Designing a minibinder against thioredoxin

The target is a bacterial thioredoxin: MAKIELTKENFAQEVLQSDKPVLIDFWASWCGPCKMLSPVIDQLAEEAVDFKVASVDTEDQMDLAVSHNITSIPCLVVYKDGKEVNRSVGFIPKEKILELVNA
The starting minibinder, the first reference: SERARLEALKMELQKKVVRLMMRARHAGVLSAEMDRKLKALIDYIQETESARKIRQEFKRVMAEAAKSPAIKEIINQ

Backbone model:
């Protein structure tokens, strides 16, 4: 499945109205740990069946970062049934990301 | 409308504060004291219904933050 690029315009459709859990990676190009996390997020996007993988470029979509109270990146946020259910700040490995999505 | 303009101002200023916090935290130049003050500024912007008071408090807190040369550089990027 392709990784979804989120904007304030598609957030409701792709995340709030999703019938699957959505993993969201808040990132920026200047963020070293975000770059380390990026290939892990891309791998999850390819492999995921039971959840969607999305990303927010905070430099382009700061409105989304503000509305989610994201003040440190990388930050992973999990939505289920239109509501945020988990989040994690900082780099974590794939196994911990899967635990975050499945918790 | 005046309500819509106030909400746009709140979003505009919060974006600047959050961008500063992200970059300053990443660069390791955000003290615990300034972190608390920037968080309090976000709360103040959200709670306050006066554009003038919001702009005044934003200016005051950002000027205090800019006393750090490293933070001033981030603000000016």
């Amino acid at each position: 499945m392709a990784k979804i690029e989120l904007t304030k315009e598609n957030f409701a459709q792709e995340v709030l109205q999703s019938d699957k859990p959505v993993l969201i990676d808040f990132w920026a190009s200047w963020c070293g740990p975000c770059k380390m996390l990026s290939p892990v997020i891309d791998q999850l996007a390819e492999e995921a069946v039971d959840f969607k993988v999305a990303s927010v470029d905070t430099e382009d979509q700061m409105d989304l970062a503000v509305s989610h109270n994201i003040t440190s990146i990388p930050c992973l946020v999990v939505y289920k049934d239109g509501k945020e259910v988990n989040r994690s700040v900082g780099f974590i490995p794939k196994e911990k990301i899967l635990e975050l999505v499945n918790a | 409308s005046e309500r819509a303009r106030l909400e746009a101002l709140k979003m505009e200023l919060q974006k600047k504060v959050v961008r500063l916090m992200m970059r300053a935290r990443h660069a390791g130049v955000l003290s615990a004291e300034m972190d608390r003050k920037l968080k309090a500024l976000i709360d103040y912007i959200q709670e306050t219904e006066s554009a003038r008071k919001i702009r005044q408090e934003f200016k005051r807190v950002m000027a205090e933050a800019a006393k750090s040369p490293a933070i001033k550089e981030i603000i000016n990027q």
Nothing here was measured in a laboratory; the structures and the binding outcomes are all computational predictions.

Step 1 made one substitution, R19->Q, on the binder's first helix. It ranked lower than the reference, a clear predicted loss, and was not kept. R19 had formed a salt bridge with the target's E59 and rested against the target's M62. Q19 still reached both, but with a hydrogen bond to E59 in place of the salt bridge. The binder's R25 also lost its side-chain contacts with the target's T71. A likely reason is charge: glutamine is neutral and cannot pair with an acidic residue as arginine does.

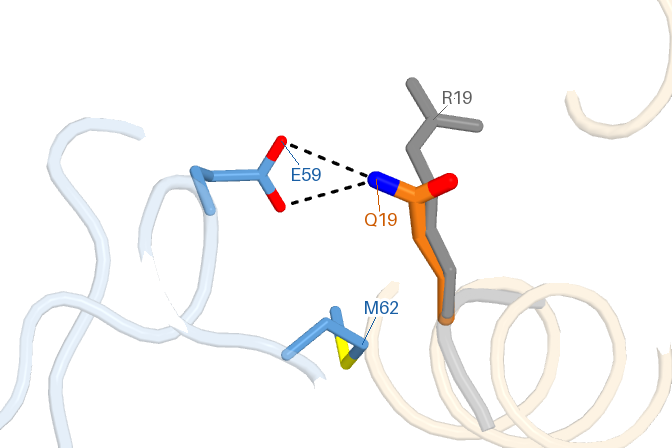
Close-up of R19->Q beside the target's E59 and M62, with the old side chain in gray, the new one in orange and the target's residues in blue. Dashes in these pictures mark polar contacts in a single prediction; the description keeps to bonds found in a majority of the models.

Step 2 returned to the reference and made three substitutions on helix 1: R19->D, R23->L and H26->V. Together they gave a large predicted loss, and the reference stood. Before, R19 and R23 both formed salt bridges with the target's E59, while R23 and H26 lay against the target's W30. Afterwards the binder sat differently on the target: D19 hydrogen-bonded to S72, L23 touched T71, and V26 had only faint contact with V66 and I70. Removing two positive charges near E59, and adding a negative one, probably hurt, but the three effects cannot be separated.

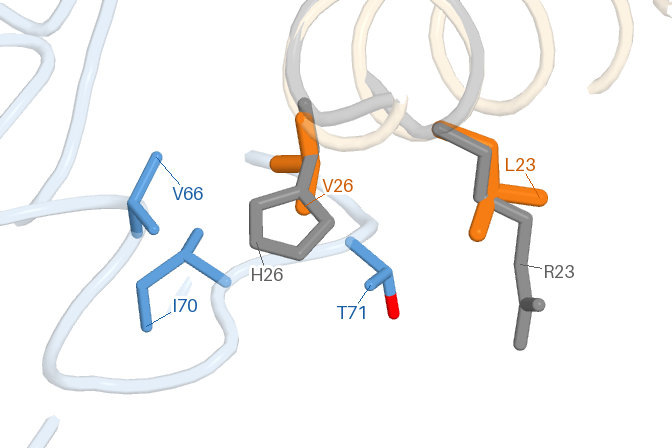
Close-up of R23->L and H26->V, with the old binder laid onto the new pose, near the target's V66, I70 and T71.

Step 3 combined K15->R, M22->L and R23->H, all on helix 1. The trio outperformed the reference in silico and became the new reference. R15 kept the salt bridge to the target's D63 and the contact with M62, though it no longer touched V66. L22 still lay against the target's W30, T71 and I73, gaining S72 but losing T58, M62 and I70. H23 stayed on W30 and exchanged its salt bridge with E59 for a hydrogen bond. The contact list did not grow overall, so it does not explain the gain, and no single substitution can take the credit.

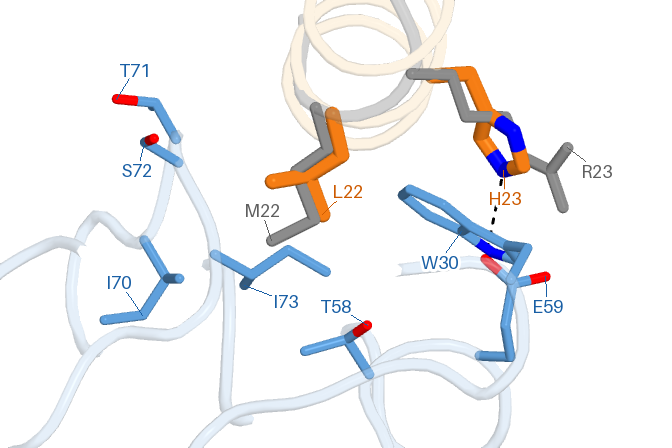
Close-up of M22->L and R23->H near the target's W30, T58, E59, I70, T71, S72 and I73.

Step 4 moved to the second helix with Q46->R. Predicted affinity was higher than the reference's, and the substitution was carried forward. Q46 had made no lasting contact with the target. R46 hydrogen-bonded through its side chain to the backbone of the target's V66. The likely reason is reach: arginine is longer than glutamine, and here it added a contact from a position that had offered none.

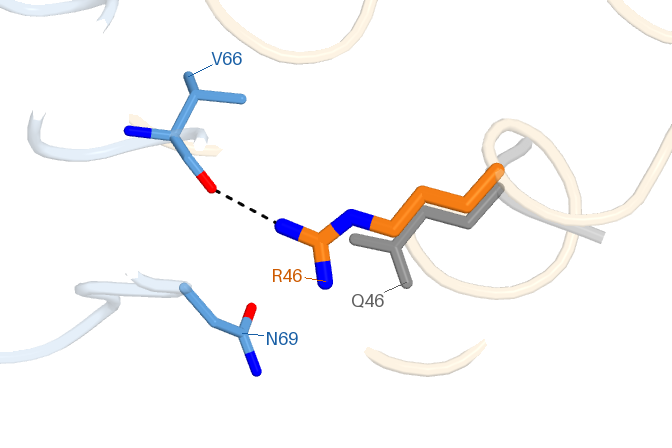
Close-up of Q46->R near the target's V66 and N69.

Step 5 tested R25->N on helix 1. This was another predicted gain, and N25 joined the reference. Both side chains hydrogen-bonded to the backbone of the target's T71 and lay against S72, so the direct contacts were unchanged. Nearby, the binder's L22 gained contact with the target's M62 and I70, and H26 with C31. Perhaps the smaller, uncharged asparagine let its neighbors settle closer, though that is only an inference.

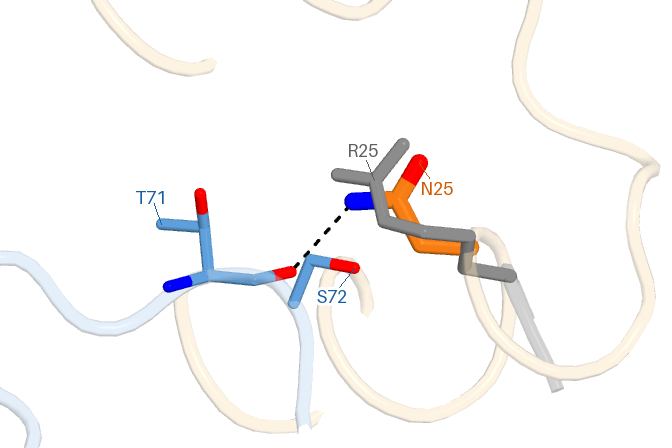
Close-up of R25->N near the target's T71 and S72.

Step 6 tried V18->F, in the middle of the helix 1 contact surface. It ranked about level with the reference, which was left as it was. V18 touched the target's M62 and V66. F18 kept V66, gave up M62, and reached N69, I70 and T71. L22 gained T58, while N25 lost S72. The larger aromatic ring was evidently tolerated, and its wider contacts may have been offset by those lost.

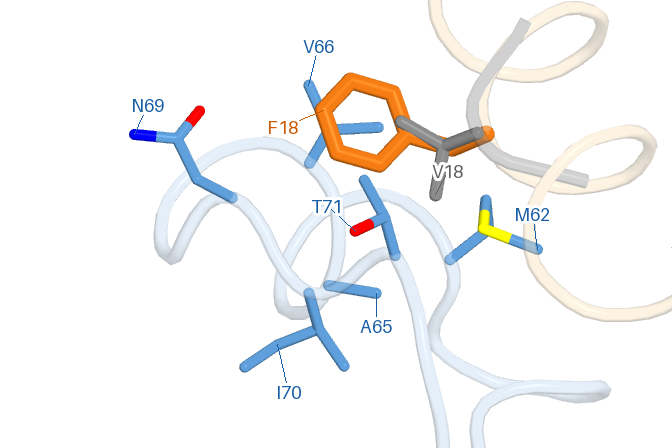
Close-up of V18->F near the target's M62, A65, V66, N69, I70 and T71.

Step 7 tested M11->L, near the start of helix 1. Predicted affinity was essentially unchanged, and M11 stayed. M11 had touched the target's D63 and V66; L11 kept only D63, and L22 lost its contact with M62. Methionine and leucine are both nonpolar and similar in size, which probably explains why so little changed.

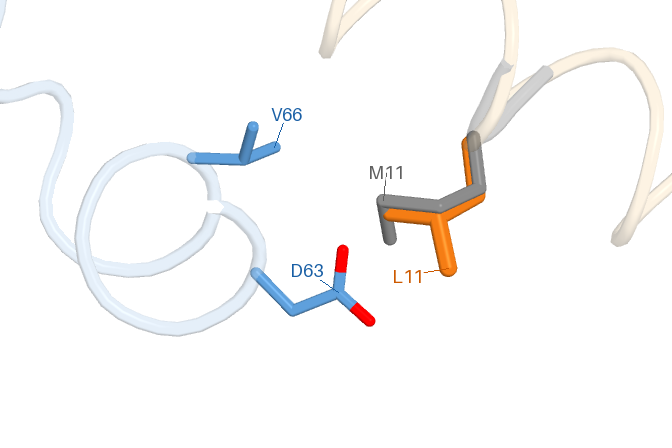
Close-up of M11->L near the target's D63 and V66.

Step 8 grouped Q14->Y, R15->Y and R19->Q. The group ranked far lower than the reference and was dropped. In the reference, Q14 touched the target's V66, R15 paired with D63, and R19 paired with E59, with both arginines also against M62. The model could not place the changed binder reliably, so there are no new contacts to compare. The loss of two positive charges facing acidic residues is a plausible cause, but the group does not show which substitution mattered most.

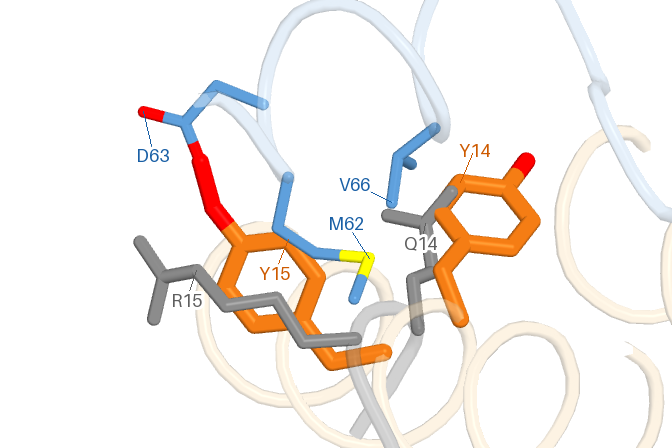
Close-up of Q14->Y and R15->Y near the target's M62, D63 and V66.

Step 9 was M21->Y, on helix 1. It heavily underperformed in silico, and the reference did not change. Both M21 and Y21 touched the target's T71. Around them, H23 gained hydrogen bonds to W30 and E59, but L22 lost M62, and N25 lost both its hydrogen bond to the T71 backbone and its contact with S72. The bulkier, rigid ring may have disturbed these neighbors, although the contacts alone hardly account for so large a drop.

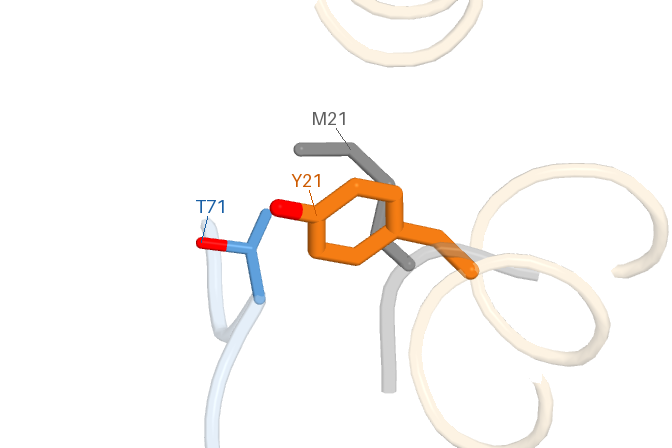
Close-up of M21->Y near the target's T71.

Step 10 made three substitutions: R15->K and R19->Q on helix 1, and R46->E on helix 2. The result was a large predicted loss, and none was kept. K15 held the salt bridge to the target's D63 and the contact with M62, and added V66. Q19 lost the salt bridge to E59 and had only a trace of contact with M62. R46 had by now been hydrogen-bonding to both the V66 backbone and N69; E46 made no lasting contact. Since K15 kept its charge and its partner, the other two changes look the likelier causes, but this step cannot prove it.

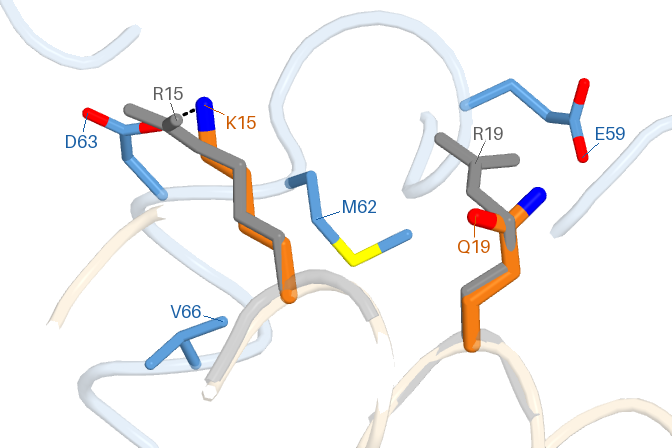
Close-up of R15->K and R19->Q near the target's E59, M62, D63 and V66.

Step 11 tested Q14->F on helix 1. Predicted affinity was lower, and Q14 was retained. Either side chain touched the target's V66, so the direct contact survived. The losses came elsewhere: R19 and L22 both left M62, and R46 lost its hydrogen bond to the V66 backbone. The larger aromatic ring may have crowded out these contacts.

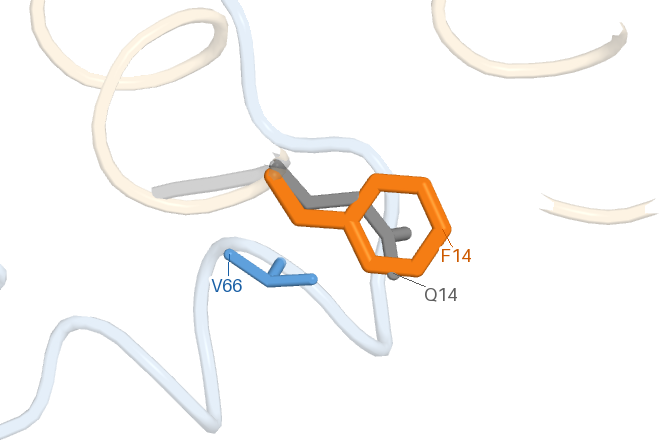
Close-up of Q14->F near the target's V66.

Step 12 returned to position 21 with M21->N. It ranked far below the reference and was rejected. N21 still touched the target's T71, as M21 had, while L22 lost M62 and N25 lost S72. Asparagine is smaller and more polar than methionine, which may suit this position poorly, but the listed contacts only partly explain the size of the loss.

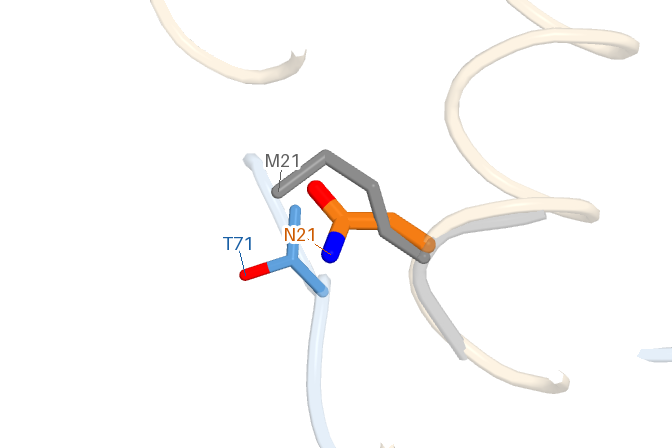
Close-up of M21->N near the target's T71.

Step 13 tried L22->S, at the helix 1 position with the most target contacts. This was a predicted loss, so L22 remained. L22 had touched the target's W30, M62, I70, T71, S72 and I73. S22 kept only W30 among these packing contacts, with a side-chain hydrogen bond to the I70 backbone and a backbone-to-backbone one with T71. Serine is probably too small to fill the space that leucine occupied.

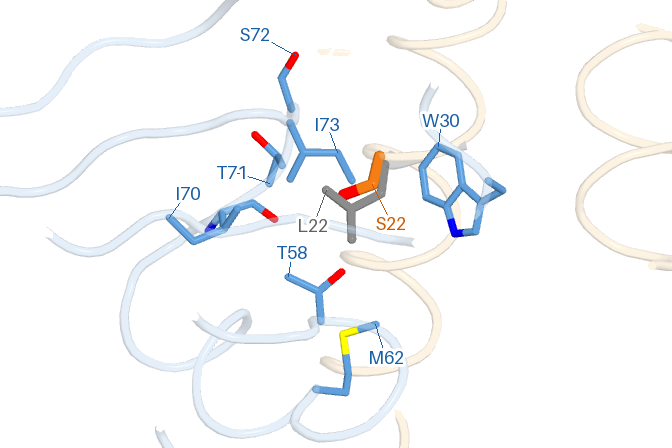
Close-up of L22->S near the target's W30, T58, M62, I70, T71, S72 and I73.

Step 14 reversed a charge with R15->E. The variant underperformed the reference in silico and was set aside. R15 had formed a salt bridge with the target's D63 and touched M62. E15 kept M62 and added V66, but the salt bridge was gone. Two negative charges placed near each other should repel, a simple reason for the predicted loss.

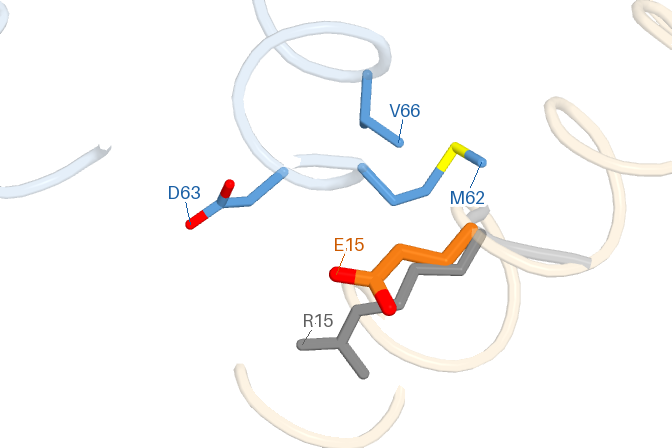
Close-up of R15->E near the target's M62, D63 and V66.

Step 15 put methionine back at position 22: L22->M. There was no meaningful predicted difference, and the reference kept L22. M22 held W30, M62, I70, T71 and I73, exchanged S72 for T58, and gained a backbone-to-backbone hydrogen bond with T71. H26 lost C31. Two nonpolar side chains of similar size appear interchangeable here.

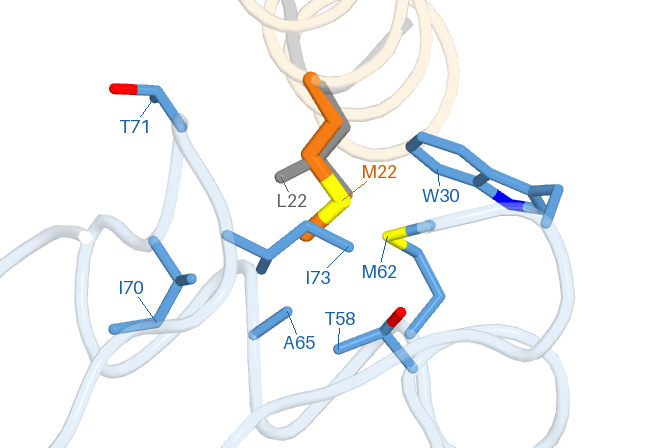
Close-up of L22->M near the target's W30, T58, M62, A65, I70, T71 and I73.

Step 16 tested L22->Q. It also came out roughly equal to the reference, and L22 stayed. Q22 kept only W30 and T71 as packing contacts, but its side chain hydrogen-bonded to the I70 backbone and its backbone to that of T71. R19 lost M62 and H26 lost C31. Glutamine is polar like serine but longer, so size may matter more than polarity at this position.

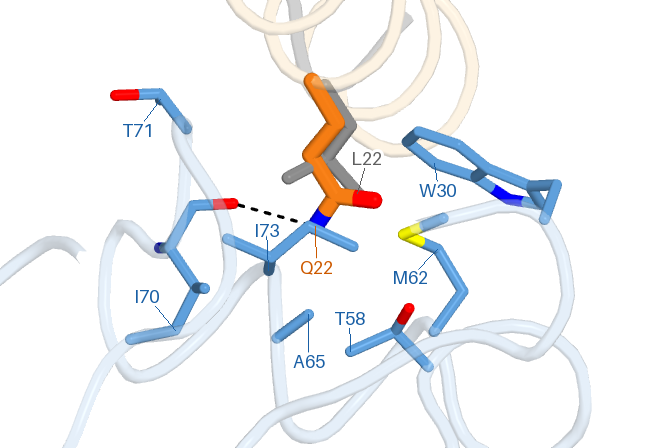
Close-up of L22->Q near the target's W30, T58, M62, A65, I70, T71 and I73.

Step 17 combined Q14->N, R15->M and L22->F. The trio gave a large predicted loss, and the reference held. The model again found no dependable placement, so the fate of the contacts with V66, D63 and the W30 to I73 region cannot be read. R15->M removed the positive charge facing D63, which probably contributed, but the shares of the three remain unknown.

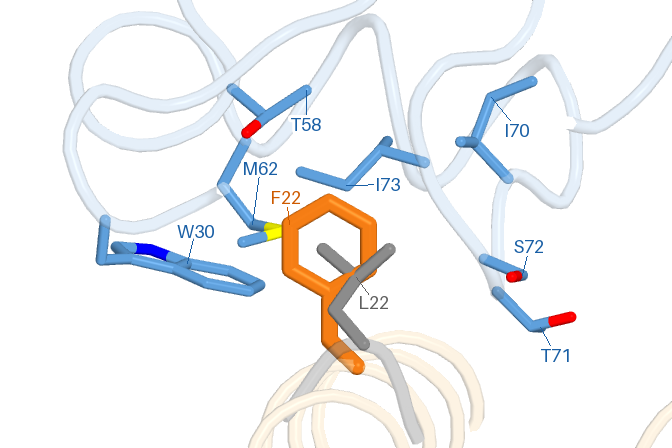
Close-up of L22->F near the target's W30, T58, M62, I70, T71, S72 and I73.

The best design overall is therefore the reference reached at step 5, carrying K15->R, M22->L, R23->H, R25->N and Q46->R. It ranked far higher than the starting binder in prediction.

The best design: SERARLEALKMELQRKVVRLMLHANHAGVLSAEMDRKLKALIDYIRETESARKIRQEFKRVMAEAAKSPAIKEIINQ

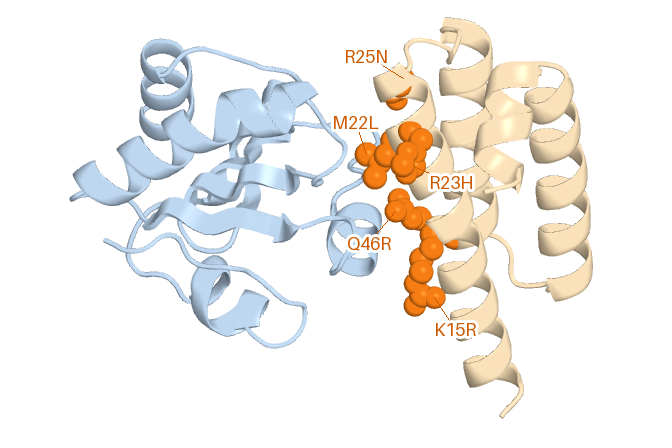
The whole complex, with the target in pale blue, the binder in pale orange, and the side chains that differ from the start as orange spheres.

What does this target want from a binder? The predictions favor one helix laid across the target's M62 to V66 helix and the nearby loops, with support from a second helix.

Positive charge is favored opposite the target's acidic residues. At position 15, facing D63, glutamate ranked lower; arginine and lysine both kept the salt bridge, but were never compared alone. At position 19, facing E59, arginine ranked above glutamine when only that residue changed.

Position 22 meets W30 and the I70 to I73 loop. It favors a side chain of some length: leucine, methionine and glutamine ranked about alike, and serine lower. Phenylalanine was tried only in a group. Position 21, against T71, favors methionine over both tyrosine and asparagine, for reasons the contacts do not fully show. Position 14, against V66, favors glutamine over phenylalanine. Positions 11 and 18 are more forgiving: methionine or leucine serves at the first, valine or phenylalanine at the second.

Polar side chains that reach the target's backbone also did well: asparagine at 25, toward T71, and arginine at 46, toward V66. Histidines at 23 and 26 lie near W30, but their own value was never isolated.

The predictions advise against placing negative charge beside D63, against losing the positive charge beside E59, and against bulky rings at 14 or 21. Substitutions tested only in groups remain open questions, best settled one at a time.